Engineer: A tyrosine on one of the target's helices marks this site, alongside a hydrophobic patch edged with charged residues. The target is ATP synthase subunit delta from Eubacteriales, and the binder is a 65-residue minibinder that meets it with two helices.

Target sequence: MSTPAFRYAAALYRTGCPVERLCETADYLTDSPPLWEALCSPVVEVREKTAVLARLPSFTEDVRLQHFYALLAEKGRFPLLPDIVEEYQRLERKQKGEGLCRLRCARDPGDQALGALARRLCKKYGYQSLTFAIELDPAVLGGFVLEIDGVTYDKSVQGQLHALAQNLREGGKH

Starting binder: HHALGPEGQREERRRKRKERRKVMAGIYEYLIERLRYRAKHAGGDYARYYRYLARMSEEALKAVQ

This is the structural model for those sequences.
């Protein structure tokens, strides 16, 4: 079952709108509290929302985005925009063979360790590249917990000990 | 393509921030004008809400100037 945010993202994606353009314009909107509140408000008239959007120079450079934001205003769907951006980025990653990896760990692993991890995961799971979203969590005891596209890999101490014991039994056959 | 050195990167970041402030100042000026207009022509709670947004826009305008 698709979400409303996904449906909007998919519709825009079919037009070929560059992901960088969408992200840049969305950042302008979400980083300005009075602007963002006005755009999300049901009591601000649609024509006021579209008039404000027309005054943003980067919004006038791409007709696809102009029509998309006008549609959000007309349908009262501006509150979905952050979710729409996330879905759009996910669509772009799928097209490029990229995965998004969420990594929870106690300490920042550093660029070298992340690069090595990315290479191993790409080889193992068939990605061309991985992007990391790092969450520092002191409760993770040794190692890390990672998730790629909904699949969780427990690399914490407990998971590493279990995997090691299993590998030792299986490694006797290899 | 246009590779910038450290001094050029700092100058380009300054230029982008200045341009963004200028754009946002124009947006806030427009919002203030329209929200004040709506407040004068609205009743009760709607008028109070429009004045609230106009006030927030005024504070944002001061912050970017």
């Amino acid at each position: 079952m698709s979400t409303p945010a996904f449906r909007y993202a998919a519709a825009l994606y079919r037009t070929g709108c560059p992901v960088e353009r969408l992200c840049e314009t969305a950042d302008y909107l979400t980083d300005s509290p009075p602007l963002w509140e006005a755009l999300c408000s049901p009591v601000v008239e649609v024509r006021e929302k579209t008039a404000v959007l027309a005054r943003l120079p980067s919004f006038t450079e791409d007709v696809r985005l102009q029509h998309f934001y006008a549609l959000l205003a007309e349908k009262g769907r501006f509150p979905l925009l952050p979710d729409i951006v996330e879905e759009y980025q996910r669509l772009e990653r799928k097209q490029k063979g990229e995965g998004l990896c969420r990594l929870r760990c106690a300490r920042d692993p550093g660029d070298q360790a992340l690069g090595a991890l990315a290479r191993r995961l790409c080889k193992k799971y068939g990605y061309q590249s991985l992007t990391f979203a790092i969450e520092l969590d002191p409760a993770v005891l040794g190692g890390f917990v990672l998730e790629i596209d909904g699949v969780t890999y427990d690399k914490s101490v407990q998971g590493q000990l279990h995997a090691l014991a299993q590998n030792l039994r299986e490694g006797g056959k290899h | 393509h246009h590779a910038l050195g450290p001094e050029g990167q700092r100058e380009e970041r300054r230029r982008k921030r200045k341009e963004r402030r200028k754009v946002m100042a124009g947006i806030y000026e427009y919002l203030i004008e329209r929200l004040r207009y709506r407040a004068k022509h609205a009743g009760g709670d709607y008028a109070r809400y429009y004045r609230y947004l106009a006030r927030m826009s005024e504070e944002a305008l001061k912050a970017v100037q």

Analyst: Every structure and outcome here is a computed prediction of how the two chains fit together, not a measurement.

Engineer: How does the first round go, with R20Y and M24L in the binder's first helix?

Analyst: Predicted affinity decreases. Tyr20 gives up arginine's salt bridge to target Asp31, though it hydrogen-bonds to target Glu24. Leu24 rests on target Tyr28 as methionine did, but the binder's own Tyr28 loses its hydrogen bond to target Ser32. Either substitution could be responsible.

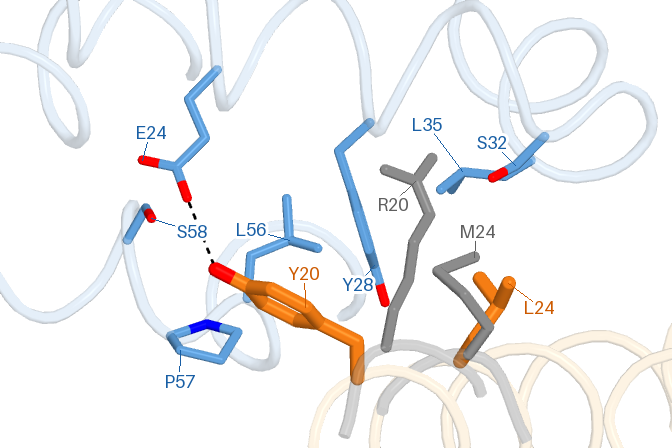
R20Y and M24L near target Glu24, Tyr28 and Pro57, with old side chains gray, new ones orange and target residues blue. Dashes in these pictures mark polar contacts in a single prediction; a bond that most other predictions lack is treated as absent in the text.

Engineer: What about R34Y, with S57W in the second helix?

Analyst: The pair is predicted to be very damaging. Binder Arg34 starts out paired with target Glu48, while Ser57 only grazes target Pro34. The variant has no reliable placement, so crowding by tryptophan is just one possibility.

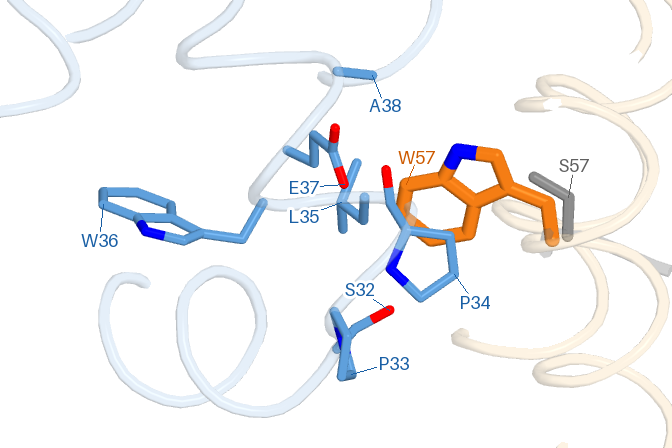
S57W, overlaid on the earlier pose, near target Pro34, Leu35 and Ala38.

Engineer: And Y30N with R34G, both in the first helix?

Analyst: They are predicted to be harmful. Binder Tyr30 covers target Ala51, Val52 and Arg55, whereas asparagine reaches only Arg55. Glycine gives up the salt bridge to target Glu48 and may also loosen the helix.

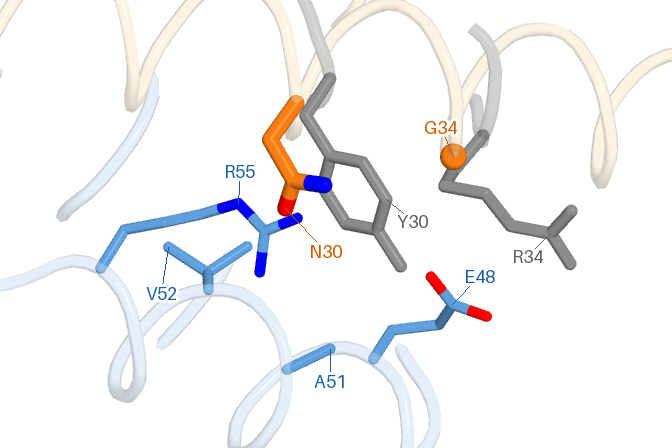
Y30N and R34G beside target Glu48, Ala51, Val52 and Arg55.

Engineer: How do L31Y and L53A fare, one on each helix?

Analyst: Predicted affinity decreases sharply. Binder Leu31 lies against target Leu35, and Leu53 against target Glu37 and Ala38. The new arrangement is uncertain, but tyrosine may overfill one space while alanine underfills the other.

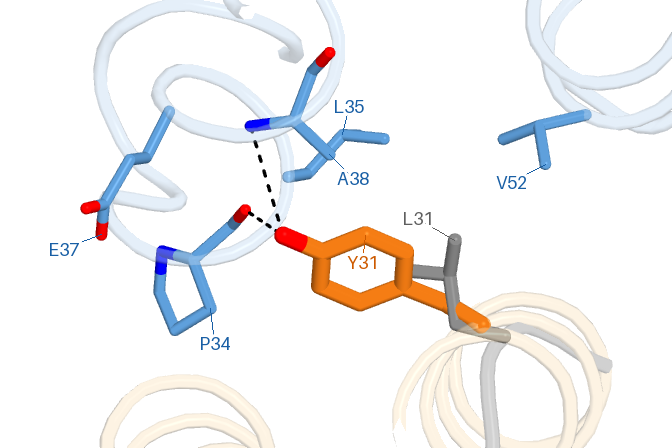
L31Y among target Leu35, Ala38 and Val52.

Engineer: What happens with M24H and Y28S in the first helix?

Analyst: That round is predicted to be very harmful. It replaces the methionine resting on target Tyr28 and the binder ring covering target Ser32 and Pro34. No dependable complex emerges, though losing two neighbouring nonpolar surfaces is a plausible cause.

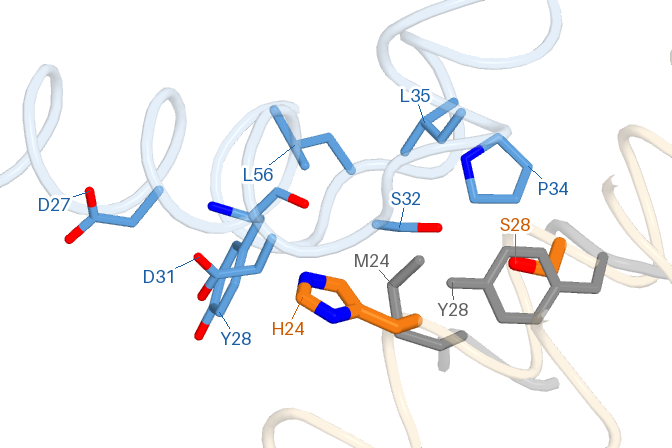
M24H and Y28S near target Tyr28, Ser32 and Pro34.

Engineer: And G26D alone, on the same helix?

Analyst: Predicted affinity increases, and this becomes the running best. Glycine has no consistent contact, while Asp26 forms a salt bridge with target Arg55. That pairing probably explains the gain, although replacing glycine may also steady the helix.

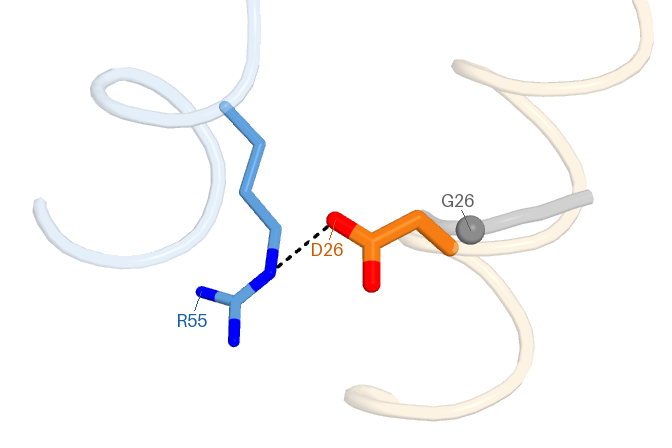
G26D beside target Arg55.

Engineer: With Asp26 carried forward, what does I27W do next door?

Analyst: It is predicted to be severely damaging. Binder Ile27 nestles among target Leu35, Arg55 and Leu56. The tryptophan variant cannot be placed with confidence, and its double ring is probably too large for that space.

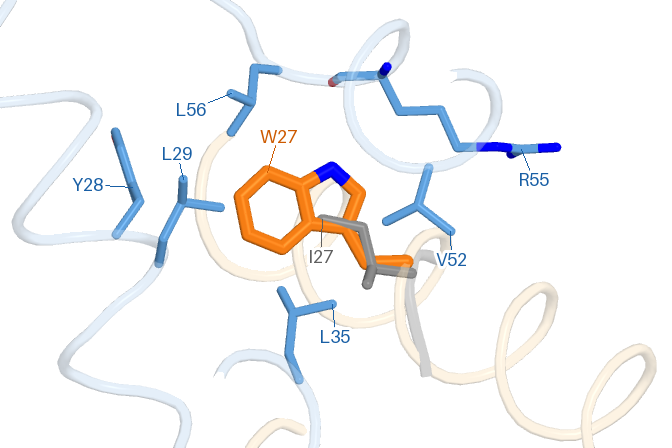
I27W among target Leu35, Val52, Arg55 and Leu56.

Engineer: How about L31K with M56R?

Analyst: There is a large decrease in predicted affinity. In the running best, Leu31 touches target Leu35 and Val52, and second-helix Met56 touches target Pro33 and Pro34. The new contacts are unclear, but putting charges against these nonpolar surfaces is likely costly.

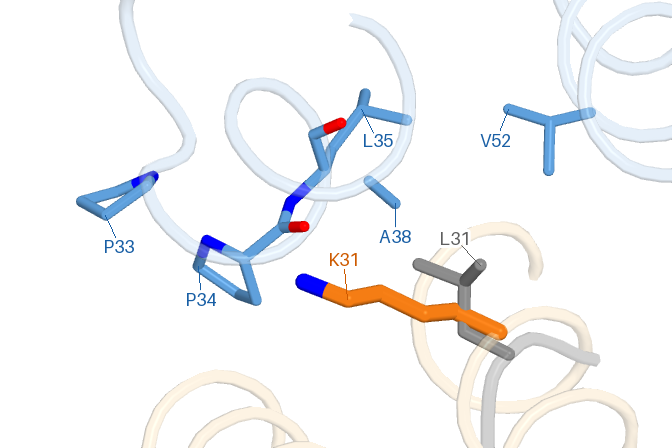
L31K, overlaid on the earlier pose, near target Leu35, Ala38 and Val52.

Engineer: What do R20K and S57H give?

Analyst: They are predicted to be advantageous, and both join the running best. Lys20 forms a salt bridge to target Asp31, which Arg20 makes at the start but lacks in the G26D design. His57 lies against target Pro34 and Leu35 and hydrogen-bonds to their backbone, where serine hardly reaches. Binder Tyr52 also gains a hydrogen bond to target Glu37. Neither substitution can be credited separately.

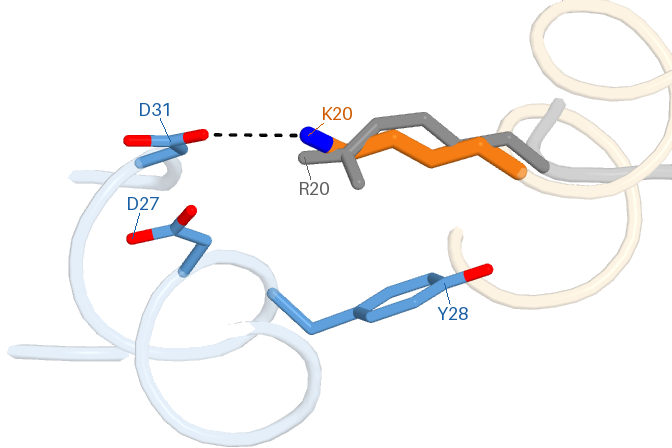
R20K near target Asp27, Tyr28 and Asp31.

Engineer: From that design, what does M24N do?

Analyst: It is predicted to be highly damaging. Asn24 hydrogen-bonds to target Tyr28 and Ser32, but methionine's packing on that ring disappears, and binder Tyr28 loses its hold on target Ser32. The new polar contacts seem a poor exchange for those they displace.

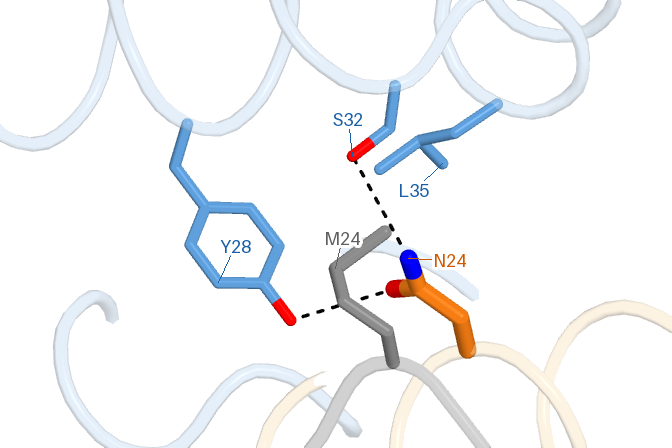
M24N beside target Tyr28, Ser32 and Leu35.

Engineer: And H57N?

Analyst: It is predicted to be tolerated, with no clear change, so His57 stays. Asparagine still touches target Pro34 but loses the backbone hydrogen bonds, which suggests those bonds are dispensable.

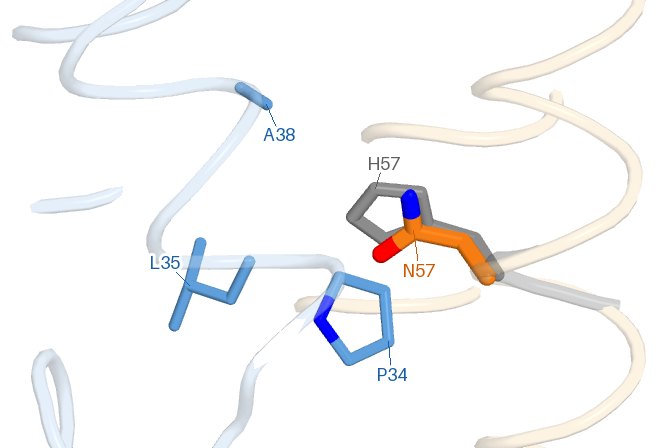
H57N near target Pro34, Leu35 and Ala38.

Engineer: What about L31M with R34E?

Analyst: Predicted affinity is about level, and neither is kept. Met31 touches target Val52 as leucine does. Binder Arg34 pairs with target Glu48 while sitting near the like charge of target Arg47. Glutamate reverses that arrangement, so attraction and repulsion may simply trade places.

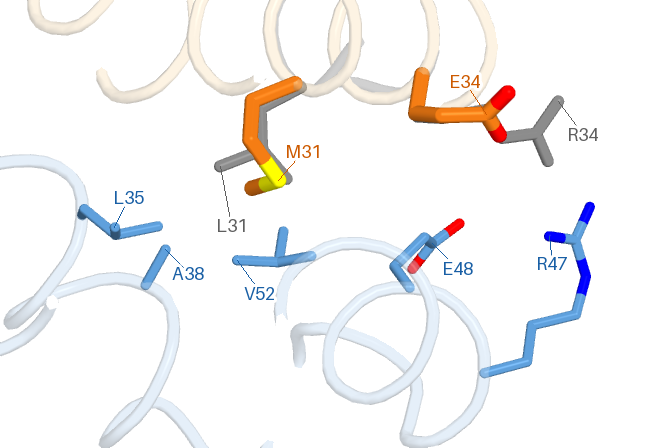
L31M and R34E near target Arg47, Glu48 and Val52.

Engineer: How do M24F and M56I compare?

Analyst: Together they are predicted to be harmful. Phe24 keeps the contact with target Tyr28 and adds Ser32, while Ile56 settles on target Pro34, which Met56 now only brushes. These contacts do not explain the decrease.

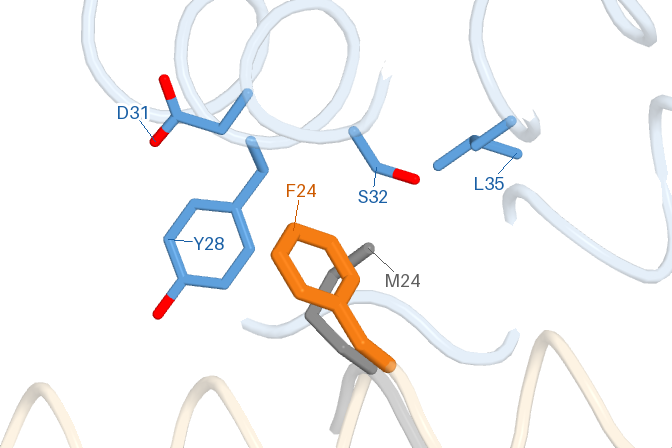
M24F beside target Tyr28, Asp31 and Ser32.

Engineer: And I27V with R34P?

Analyst: Predicted affinity decreases steeply. The shorter Val27 keeps target Leu35 but no longer reaches Val52 or Arg55. Binder Pro34 loses the salt bridge to target Glu48 and, lacking a backbone amide hydrogen, may distort the first helix.

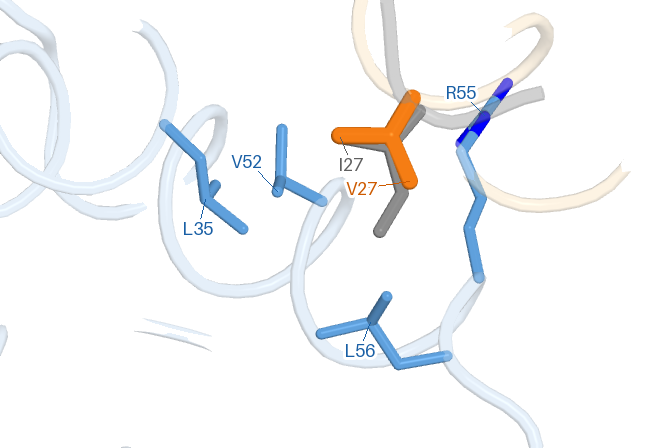
I27V among target Leu35, Val52, Arg55 and Leu56.

Engineer: What if M24N comes with L53K?

Analyst: The combination is predicted to be very damaging. It replaces the methionine on target Tyr28 and the leucine on target Glu37, and yields no trustworthy structure. M24N alone already carries a large predicted cost, so lysine's share is unknown.

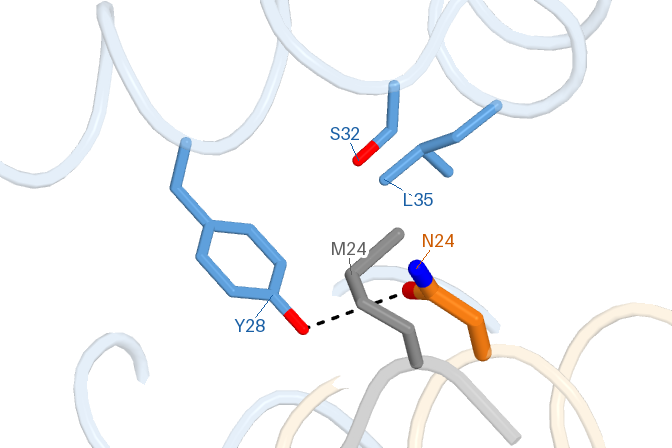
M24N near target Tyr28, Ser32 and Leu35.

Engineer: What comes of D26A and R38L, both in the first helix?

Analyst: Predicted affinity decreases. Ala26 loses the salt bridge to target Arg55, and Leu38 touches target Glu48 without arginine's charge pairing. The G26D round suggests that losing aspartate accounts for at least part of this.

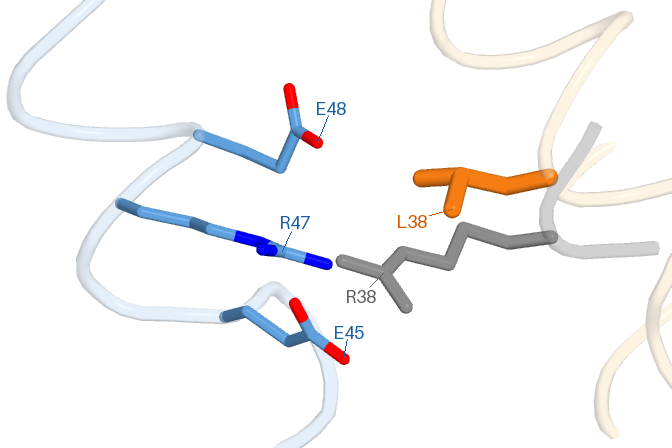
R38L beside target Glu45, Arg47 and Glu48.

Engineer: And D26I with R38Q, at the same positions?

Analyst: These are predicted to be severely harmful. Neither can make the old salt bridges to target Arg55 and Glu48. Without a reliable structure, it is unclear why this pair fares worse than the previous one.

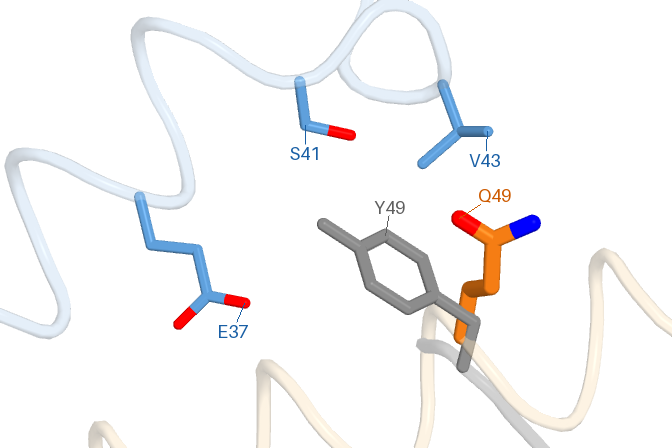
Y49Q near target Glu37, Ser41 and Val43.

Engineer: Y49Q, in the second helix, belongs just ahead of that pair in the series. How does it fare?

Analyst: It is predicted to be harmless, with no clear gain, so Tyr49 stays. Glutamine loses tyrosine's hydrogen bond and packing with target Ser41 but still touches target Val43. The Ser41 contact therefore seems to contribute little, and the D26I and R38Q round starts from the same running best.

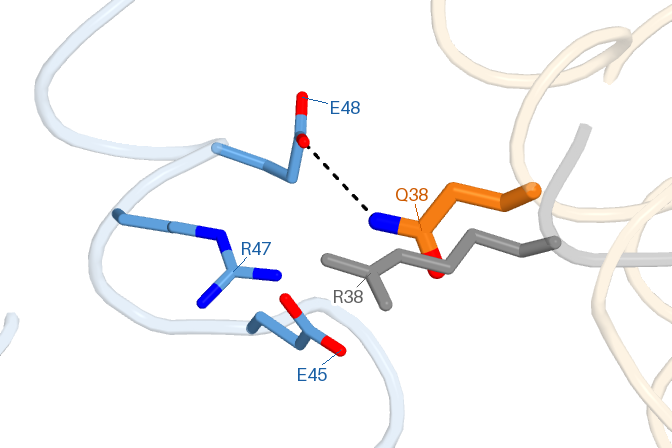
R38Q near target Glu45, Arg47 and Glu48.

Engineer: What does A60L do, further along the second helix?

Analyst: Predicted affinity decreases greatly. Leucine presses on target Pro34, which alanine only skims. Meanwhile, binder Tyr28 loses packing with target Ser32, Tyr52 its hydrogen bond to target Glu37, and His57 its bond to the backbone of target Pro34. The extra bulk may nudge the binder out of position.

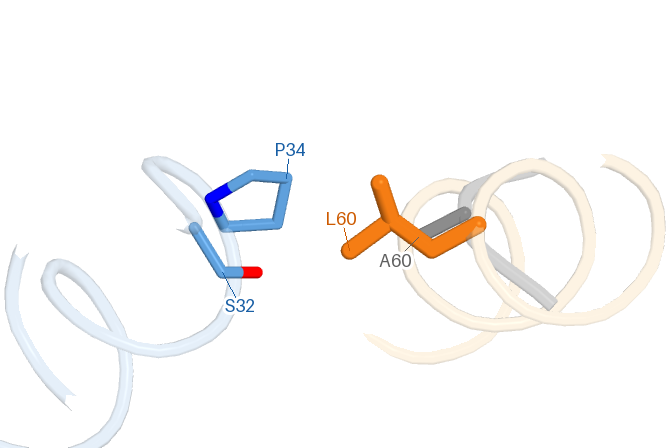
A60L beside target Ser32 and Pro34.

Engineer: Which design ranks highest overall?

Analyst: The one carrying R20K, G26D and S57H. Its predicted affinity is far above the start's, and its interface is modelled with confidence.

Final binder: HHALGPEGQREERRRKRKEKRKVMADIYEYLIERLRYRAKHAGGDYARYYRYLARMHEEALKAVQ

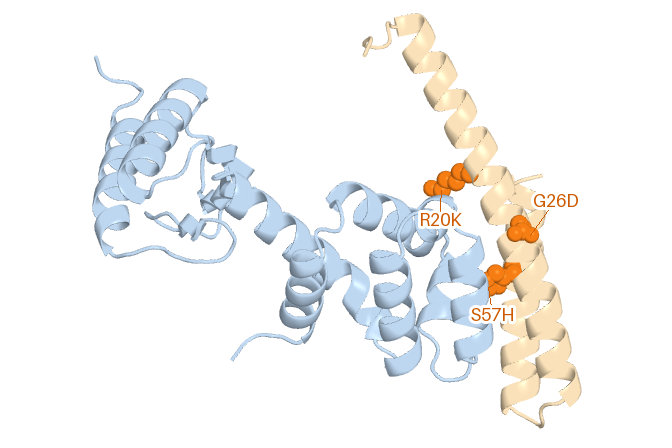
The whole final complex, with the target pale blue, the binder pale orange and the side chains from R20K, G26D and S57H as orange spheres.

Engineer: So what does this target want from a binder?

Analyst: The predictions favor medium-sized hydrophobic side chains at the centre of the first helix: Met24 against target Tyr28, Ile27 against target Leu35 and Val52, and leucine or methionine at 31. Binder Tyr28 and Tyr30 appear worth keeping, though each is only changed as part of a pair.

Around that centre they favor complementary charges, most clearly Asp26 facing target Arg55. Lys20 facing target Asp31 and Arg38 facing target Glu48 have less direct support, and binder position 34 appears to accept either charge. On the second helix, histidine or asparagine suits 57, tyrosine or glutamine suits 49, and 60 is best kept small.

The predictions argue against tryptophan at binder position 27, leucine at 60 and asparagine at 24. Paired substitutions also caution against charges on the hydrophobic patch, large rings at 31 or 57, and proline or glycine at 34.